A lone tryptophan sits among the methionines, prolines and charged residues at this site on the target, a VOC domain-containing protein. The binder is a 77-residue minibinder with three helices. Every structure and binding effect described here is computed, and none has been measured.

Target sequence: MARRKSVRKPARKAAKKGTKKAAKKTAKKAVKKRSARRPPARAKAASRKPAPPKVRPGLITHTELASSDPPATRNWCERVLGWKFGEPMPTPGGPYHMWRFDNATGGGIRANNPPEAPGSVPYCEVTDIQATFSRALQAGAAEMMRPEPLPGGMGWIAIVAAPGGVTIGFWAPR

Starting binder: MFEEFVDIMLELQEELKKTDDPEKLFDKFIKEMDEEFEKQMKKIKKKGDDDDDEGEFKLIFIHIFRSVKRYRYLRKK

Predicted starting complex, target first:
Amino acid sequence: MARRKSVRKPARKAAKKGTKKAAKKTAKKAVKKRSARRPPARAKAASRKPAPPKVRPGLITHTELASSDPPATRNWCERVLGWKFGEPMPTPGGPYHMWRFDNATGGGIRANNPPEAPGSVPYCEVTDIQATFSRALQAGAAEMMRPEPLPGGMGWIAIVAAPGGVTIGFWAPR
Amino acid sequence: MFEEFVDIMLELQEELKKTDDPEKLFDKFIKEMDEEFEKQMKKIKKKGDDDDDEGEFKLIFIHIFRSVKRYRYLRKK
Repeated sequence: MARRKSVRKPARKAAKKGTKKAAKKTAKKAVKKRSARRPPARAKAASRKPAPPKVRPGLITHTELASSDPPATRNWCERVLGWKFGEPMPTPGGPYHMWRFDNATGGGIRANNPPEAPGSVPYCEVTDIQATFSRALQAGAAEMMRPEPLPGGMGWIAIVAAPGGVTIGFWAPR
Repeated sequence: MFEEFVDIMLELQEELKKTDDPEKLFDKFIKEMDEEFEKQMKKIKKKGDDDDDEGEFKLIFIHIFRSVKRYRYLRKK
């Protein structure tokens, strides 16, 4: 049977109010449990959100894709993943195709540099690049590029070949 | 801003064909990139407080320079 428009409107309003009341009840219970634990006053700015991480060691923030055919790789990523690329930057190693997910993560597609095979190079954020680099070598990695500063105060990078021949980059803000 | 960095990169590529001291050329290039970065950051700050433009600029610079540093390193091998 066809239903009148007025029936949907009242039901929608009632469902809205019921949902809000239930949400308030749940929030009050959560606050009550927190008060029962009697913790010190917490910073309210991030009560429901995780606090923004300052540095999370090992977080992959940038990825280089070394490709035998960078335009084909770029087109595939656009079609399949919906990645957005700007104009490629010319470099001595060929055009560099950049994408970004937000202000902190993204990567680039470049030609592989033989004998480098096509693959990916994750750049992992660390707090102390010199200490991390030294620890990586002590744990069996081979040096590929010792810690080097980026211009403009943009931090430091280093690259190792981890055990098993896996290239890993490091980045530190300072 | 993008065009200024493209010009610097194209100049590097042309000078790499001629140079007998590529390490000196890379040092000059790094200095030029650093100077252009400071100039563009001043322009962004004068235009206003668009954090998305500043963040995009920094991200582009990081990616470009990582590529150049890696190329420079591999060339020595």

The starting binder lays helix 1 along the target's loop from Glu87 to Pro92, helix 2 beside Pro151, and helix 3 across the strands. Each variant is compared with the working design, the best one so far.

What happens with V6W and M9W in helix 1? The variant is a poorer predicted binder. The binder's Val6 and Met9 rest on the target's Met89 and Pro90, with Met9 also reaching Thr91. With both tryptophans, no reliable pose emerges, perhaps because the rings are too bulky to lie against this loop.

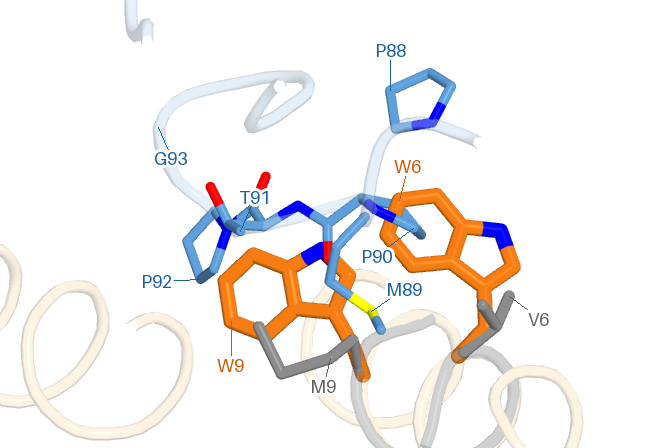
V6W and M9W on the earlier design's pose near target Met89 to Pro92, with old side chains gray, new ones orange and target residues blue. In every panel, a dashed line is a polar contact in that particular model; some don't hold up in repeat predictions, and the text doesn't count them.

How do K58Q and L59N fare in helix 3? Predicted binding is about the same. Gln58 touches the target's Met154 as lysine does, while Asn59 keeps Arg100 but gives up His62. The binder's His63 gains a hydrogen bond to that histidine, possibly offsetting the loss. Neither replacement is kept.

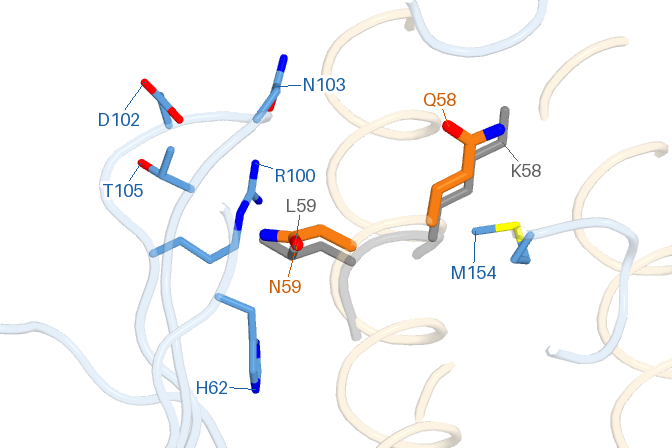
K58Q and L59N near target His62, Arg100 and Met154.

What about I60L with Y71W? The calculation shows no real preference, so the working design stands. Leu60, an isomer of isoleucine, still meets the target's Met98. Trp71 loses the target's Gly93 but remains against Pro92, a natural partner for an aromatic ring.

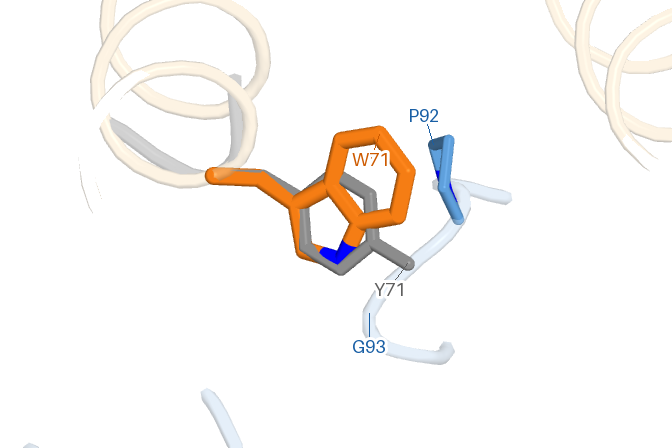
Y71W beside target Pro92 and Gly93.

Do F5W and F61L make a difference? Predicted binding hardly changes, and both are dropped. Either ring at position 5 only grazes the target's Met89. The smaller Leu61 keeps the target's Met154 but lets go of Pro151 as the pose shifts.

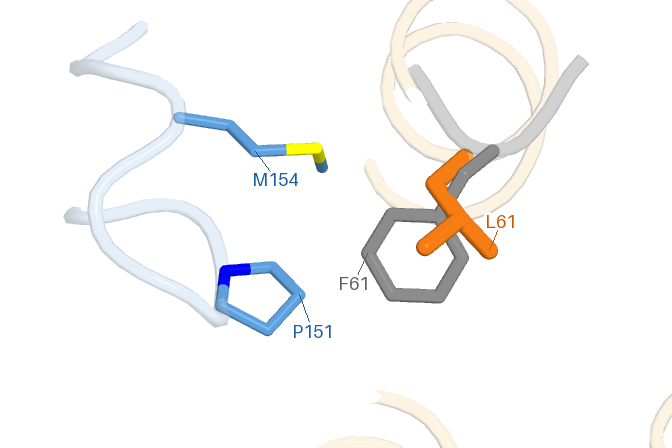
F61L beside target Pro151 and Met154.

What follows from R66M and L74R in helix 3? This variant is a better predicted binder and becomes the working design. Met66 retains arginine's contacts with the target's Tyr123 and Ile157 and adds His62; an uncharged chain plausibly suits this largely nonpolar patch. Arg74 stays on the target's Asn113, though near the like charge of Arg110. The binder also shifts, gaining a salt bridge from its Arg70 to the target's Glu64. Neither replacement can be credited alone.

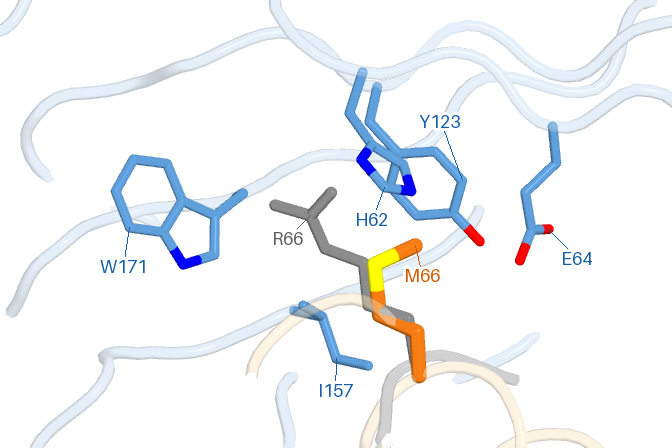
R66M among target His62, Tyr123, Ile157 and Trp171.

How does F2Y fare in helix 1? It leaves predicted binding about level and is not adopted. In a shifted pose, Tyr2 hydrogen-bonds to the target backbone at Glu87 and Pro88 but loses phenylalanine's contact with Met98. The exchange may simply balance out.

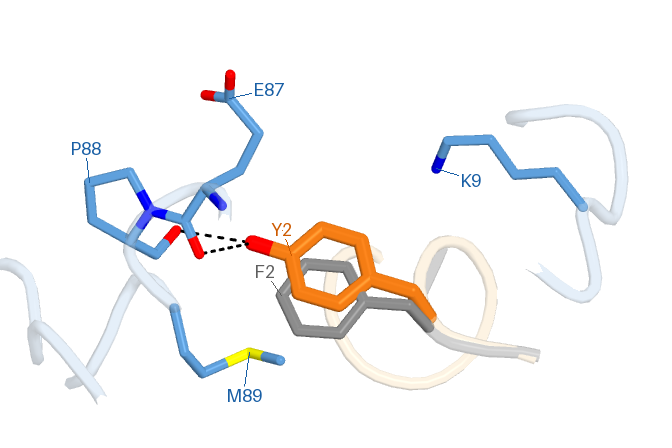
F2Y near target Glu87, Pro88 and Met89, with the old binder laid onto the new pose.

What do L16E and I62N do together? They are disfavored by the calculation and discarded. The binder's Leu16 lies on the target's Pro92, which Glu16 scarcely reaches. Ile62 nestles against the target's Leu150, Met154 and Trp171, whereas Asn62, in an altered pose, keeps only Met154. Both put polar groups at oily surfaces, so either could be responsible.

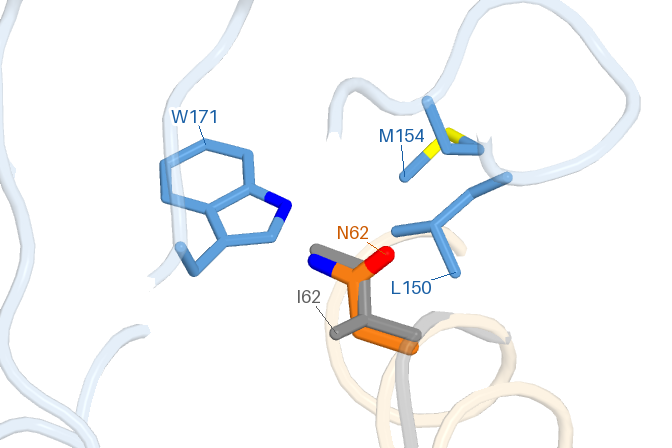
I62N near target Leu150, Met154 and Trp171, with the old binder laid onto the new pose.

What comes of H63A in helix 3? It is favored by the calculation and carried forward. The binder's His63 hydrogen-bonds to the target's His62 and touches Tyr96, Met98 and Gly107; alanine keeps just Tyr96 and Met98. The pose moves, and the binder's Lys58 gains the target's Trp171 and a salt bridge to Glu125. Removing a bulky polar ring may let the helix settle more comfortably, even at the cost of a hydrogen bond.

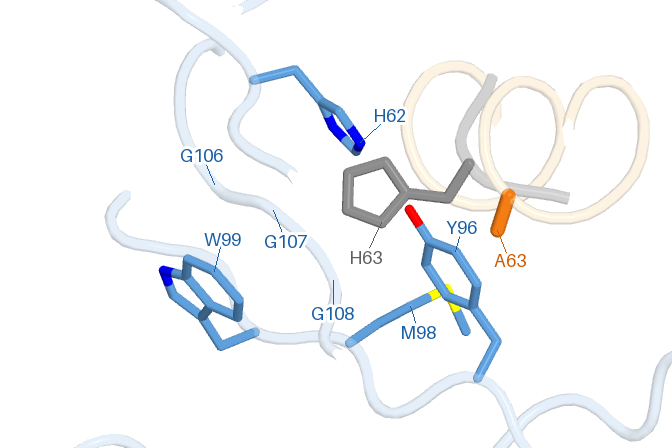
H63A near target His62, Tyr96, Met98 and Gly107.

And Q13K with F65M? The pair yields a better predicted binder, the new working design. Lys13 keeps the target's Pro92 but loses Thr91 and glutamine's hydrogen bond to the Pro90 backbone. Met65 keeps Pro151 while shedding Met145, Glu148 and Leu150. As the pose shifts, the binder's Leu12 regains the target's Pro92 and Ile30 regains Pro151, but the contacts do not clearly explain the improvement.

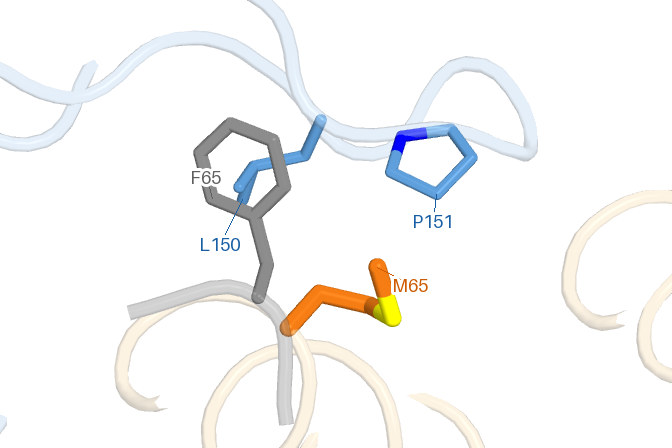
F65M beside target Leu150 and Pro151, with the old binder laid onto the new pose.

Where do D53E and I62Y lead? They give a poorer predicted binder and are set aside. Neither acid at position 53 steadily touches the target. Tyr62 keeps the target's Leu150 and Trp171 but trades Met154 for His62, and the binder's Phe37 and Met66 lose Met154 and Trp171, respectively. The larger ring may disturb this hydrophobic cluster, although it is not tested alone.

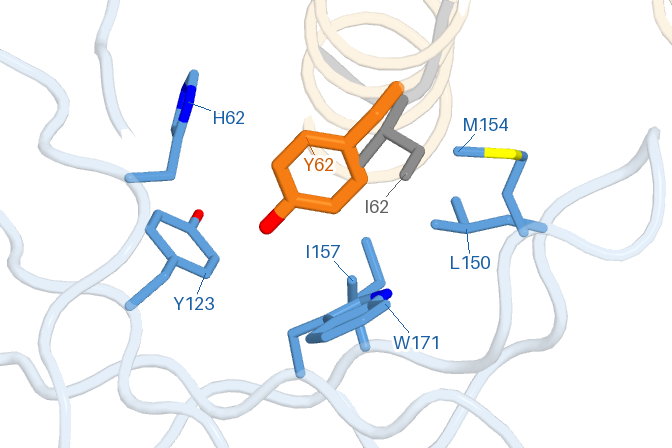
I62Y among target His62, Leu150, Met154 and Trp171.

What is the effect of L12Q and D53L? The calculation disfavors them, so neither stays. Position 53 again has no lasting contact. Gln12 only brushes the target's Pro92, where leucine sits firmly, and the binder's Lys13 and Leu16 lose that proline too. Although the binder's Phe29 and Val68 move onto it, helix 1's loosened hold is a plausible cause.

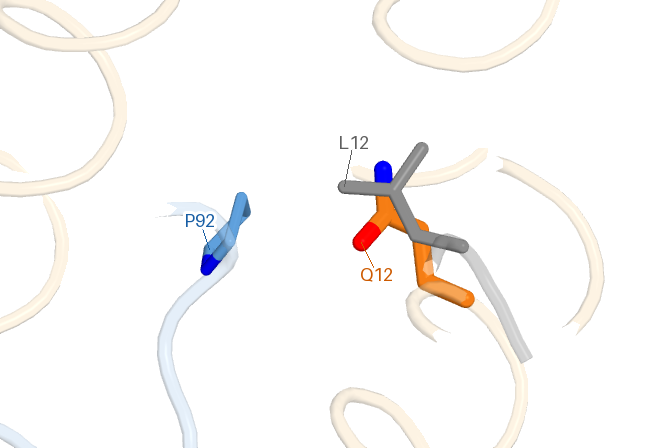
L12Q beside target Pro92.

How do D50Q and Y71L compare? The variant is a poorer predicted binder, leaving the working design unchanged. Position 50, in a binder loop, makes no steady contact with either side chain. Leu71 keeps the target's Gly93 but loses Pro92. Since tryptophan retains that proline in a variant with no predicted penalty, an aromatic ring here may matter.

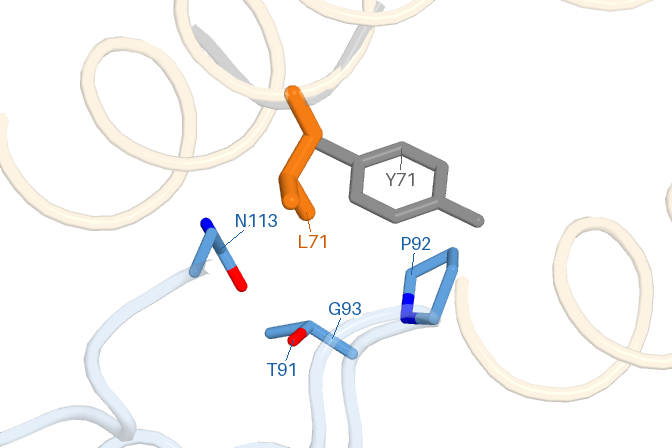
Y71L near target Pro92 and Gly93.

What does K45R do in helix 2? Predicted binding is essentially unchanged, and lysine stays. The replacement preserves the positive charge, and neither side chain holds a steady contact with the target.

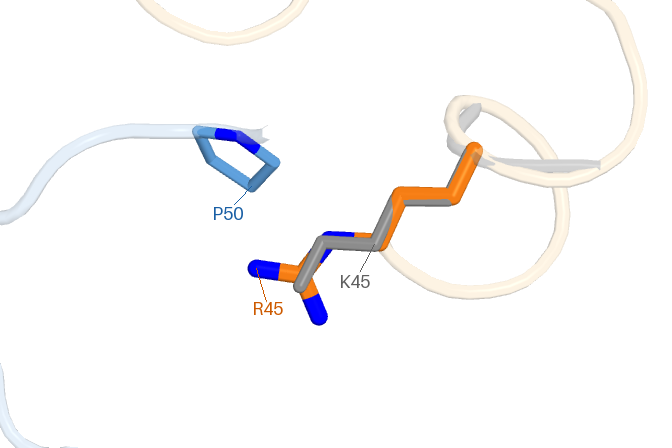
K45R with target Pro50, the old binder laid onto the new pose.

What about F2M with D53E? The calculation rates the variant about equal, and it is passed over. The binder's Phe2 rests on the target's Glu87, Met89 and Met98, while Met2 merely skims Met89. Glu53 again finds no steady partner. Position 2 seems to contribute less than its contacts suggest.

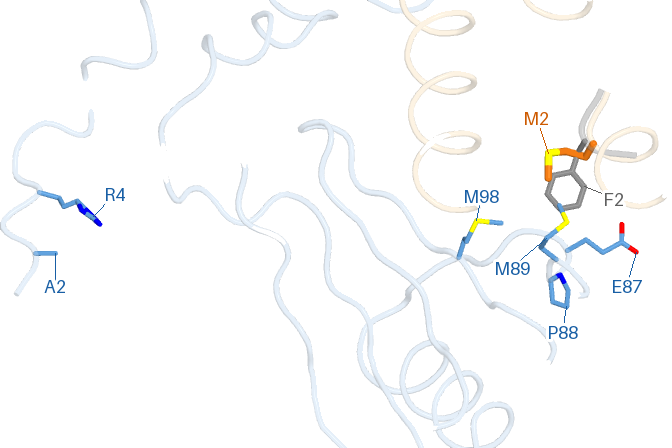
F2M near target Glu87, Met89 and Met98.

How do M1P and S67Y fare? They are favored by the calculation, and both are kept. Neither residue at the binder's first position has a stable target contact. Ser67 touches only the target's Tyr96; Tyr67 also reaches Arg110 and Thr91, hydrogen-bonding to the latter. The ring probably fills space between strands and loop, though the pairing leaves its share uncertain.

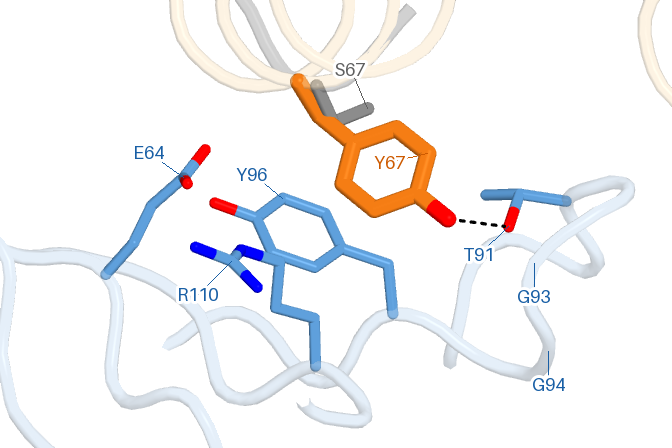
S67Y among target Thr91, Tyr96 and Arg110.

This is the best design overall, a far better predicted binder than the start, with a confidently modelled interface. It carries M1P, Q13K, H63A, F65M, M66 from R66M, S67Y and L74R.

Final binder: PFEEFVDIMLELKEELKKTDDPEKLFDKFIKEMDEEFEKQMKKIKKKGDDDDDEGEFKLIFIAIMMYVKRYRYRRKK

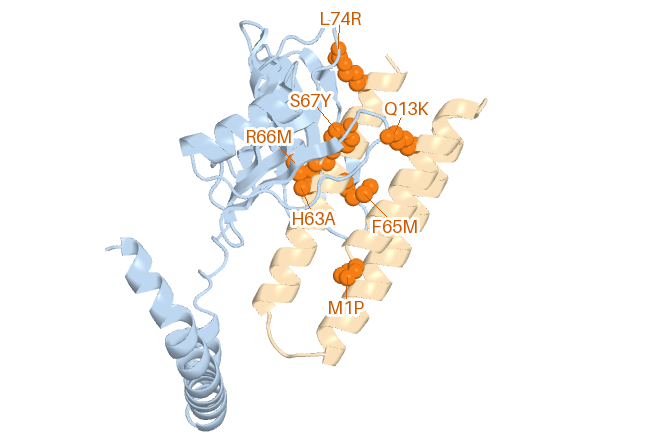
The final complex, with the target pale blue, the binder pale orange and side chains that differ from the start as orange spheres.

What does this target want from a binder? The predictions favor nonpolar side chains of moderate size: Val6, Met9, Leu12 and Leu16 along the target's Met89 to Pro92 loop, and Ile62 and Met66 around its Trp171. They favor a small residue at binder position 63, apparently a tyrosine at 67 and an aromatic ring at 71. The binder's Phe37 and Met65 cover the target's Met154 and Pro151, while its Lys69 and Arg70 form modelled salt bridges with Glu148 and Glu116.

The calculations argue against paired tryptophans at binder positions 6 and 9, polar residues at 12 and 16, asparagine or tyrosine at 62, and leucine at 71. Each of those warnings comes from a double replacement, so the individual effects remain inferences.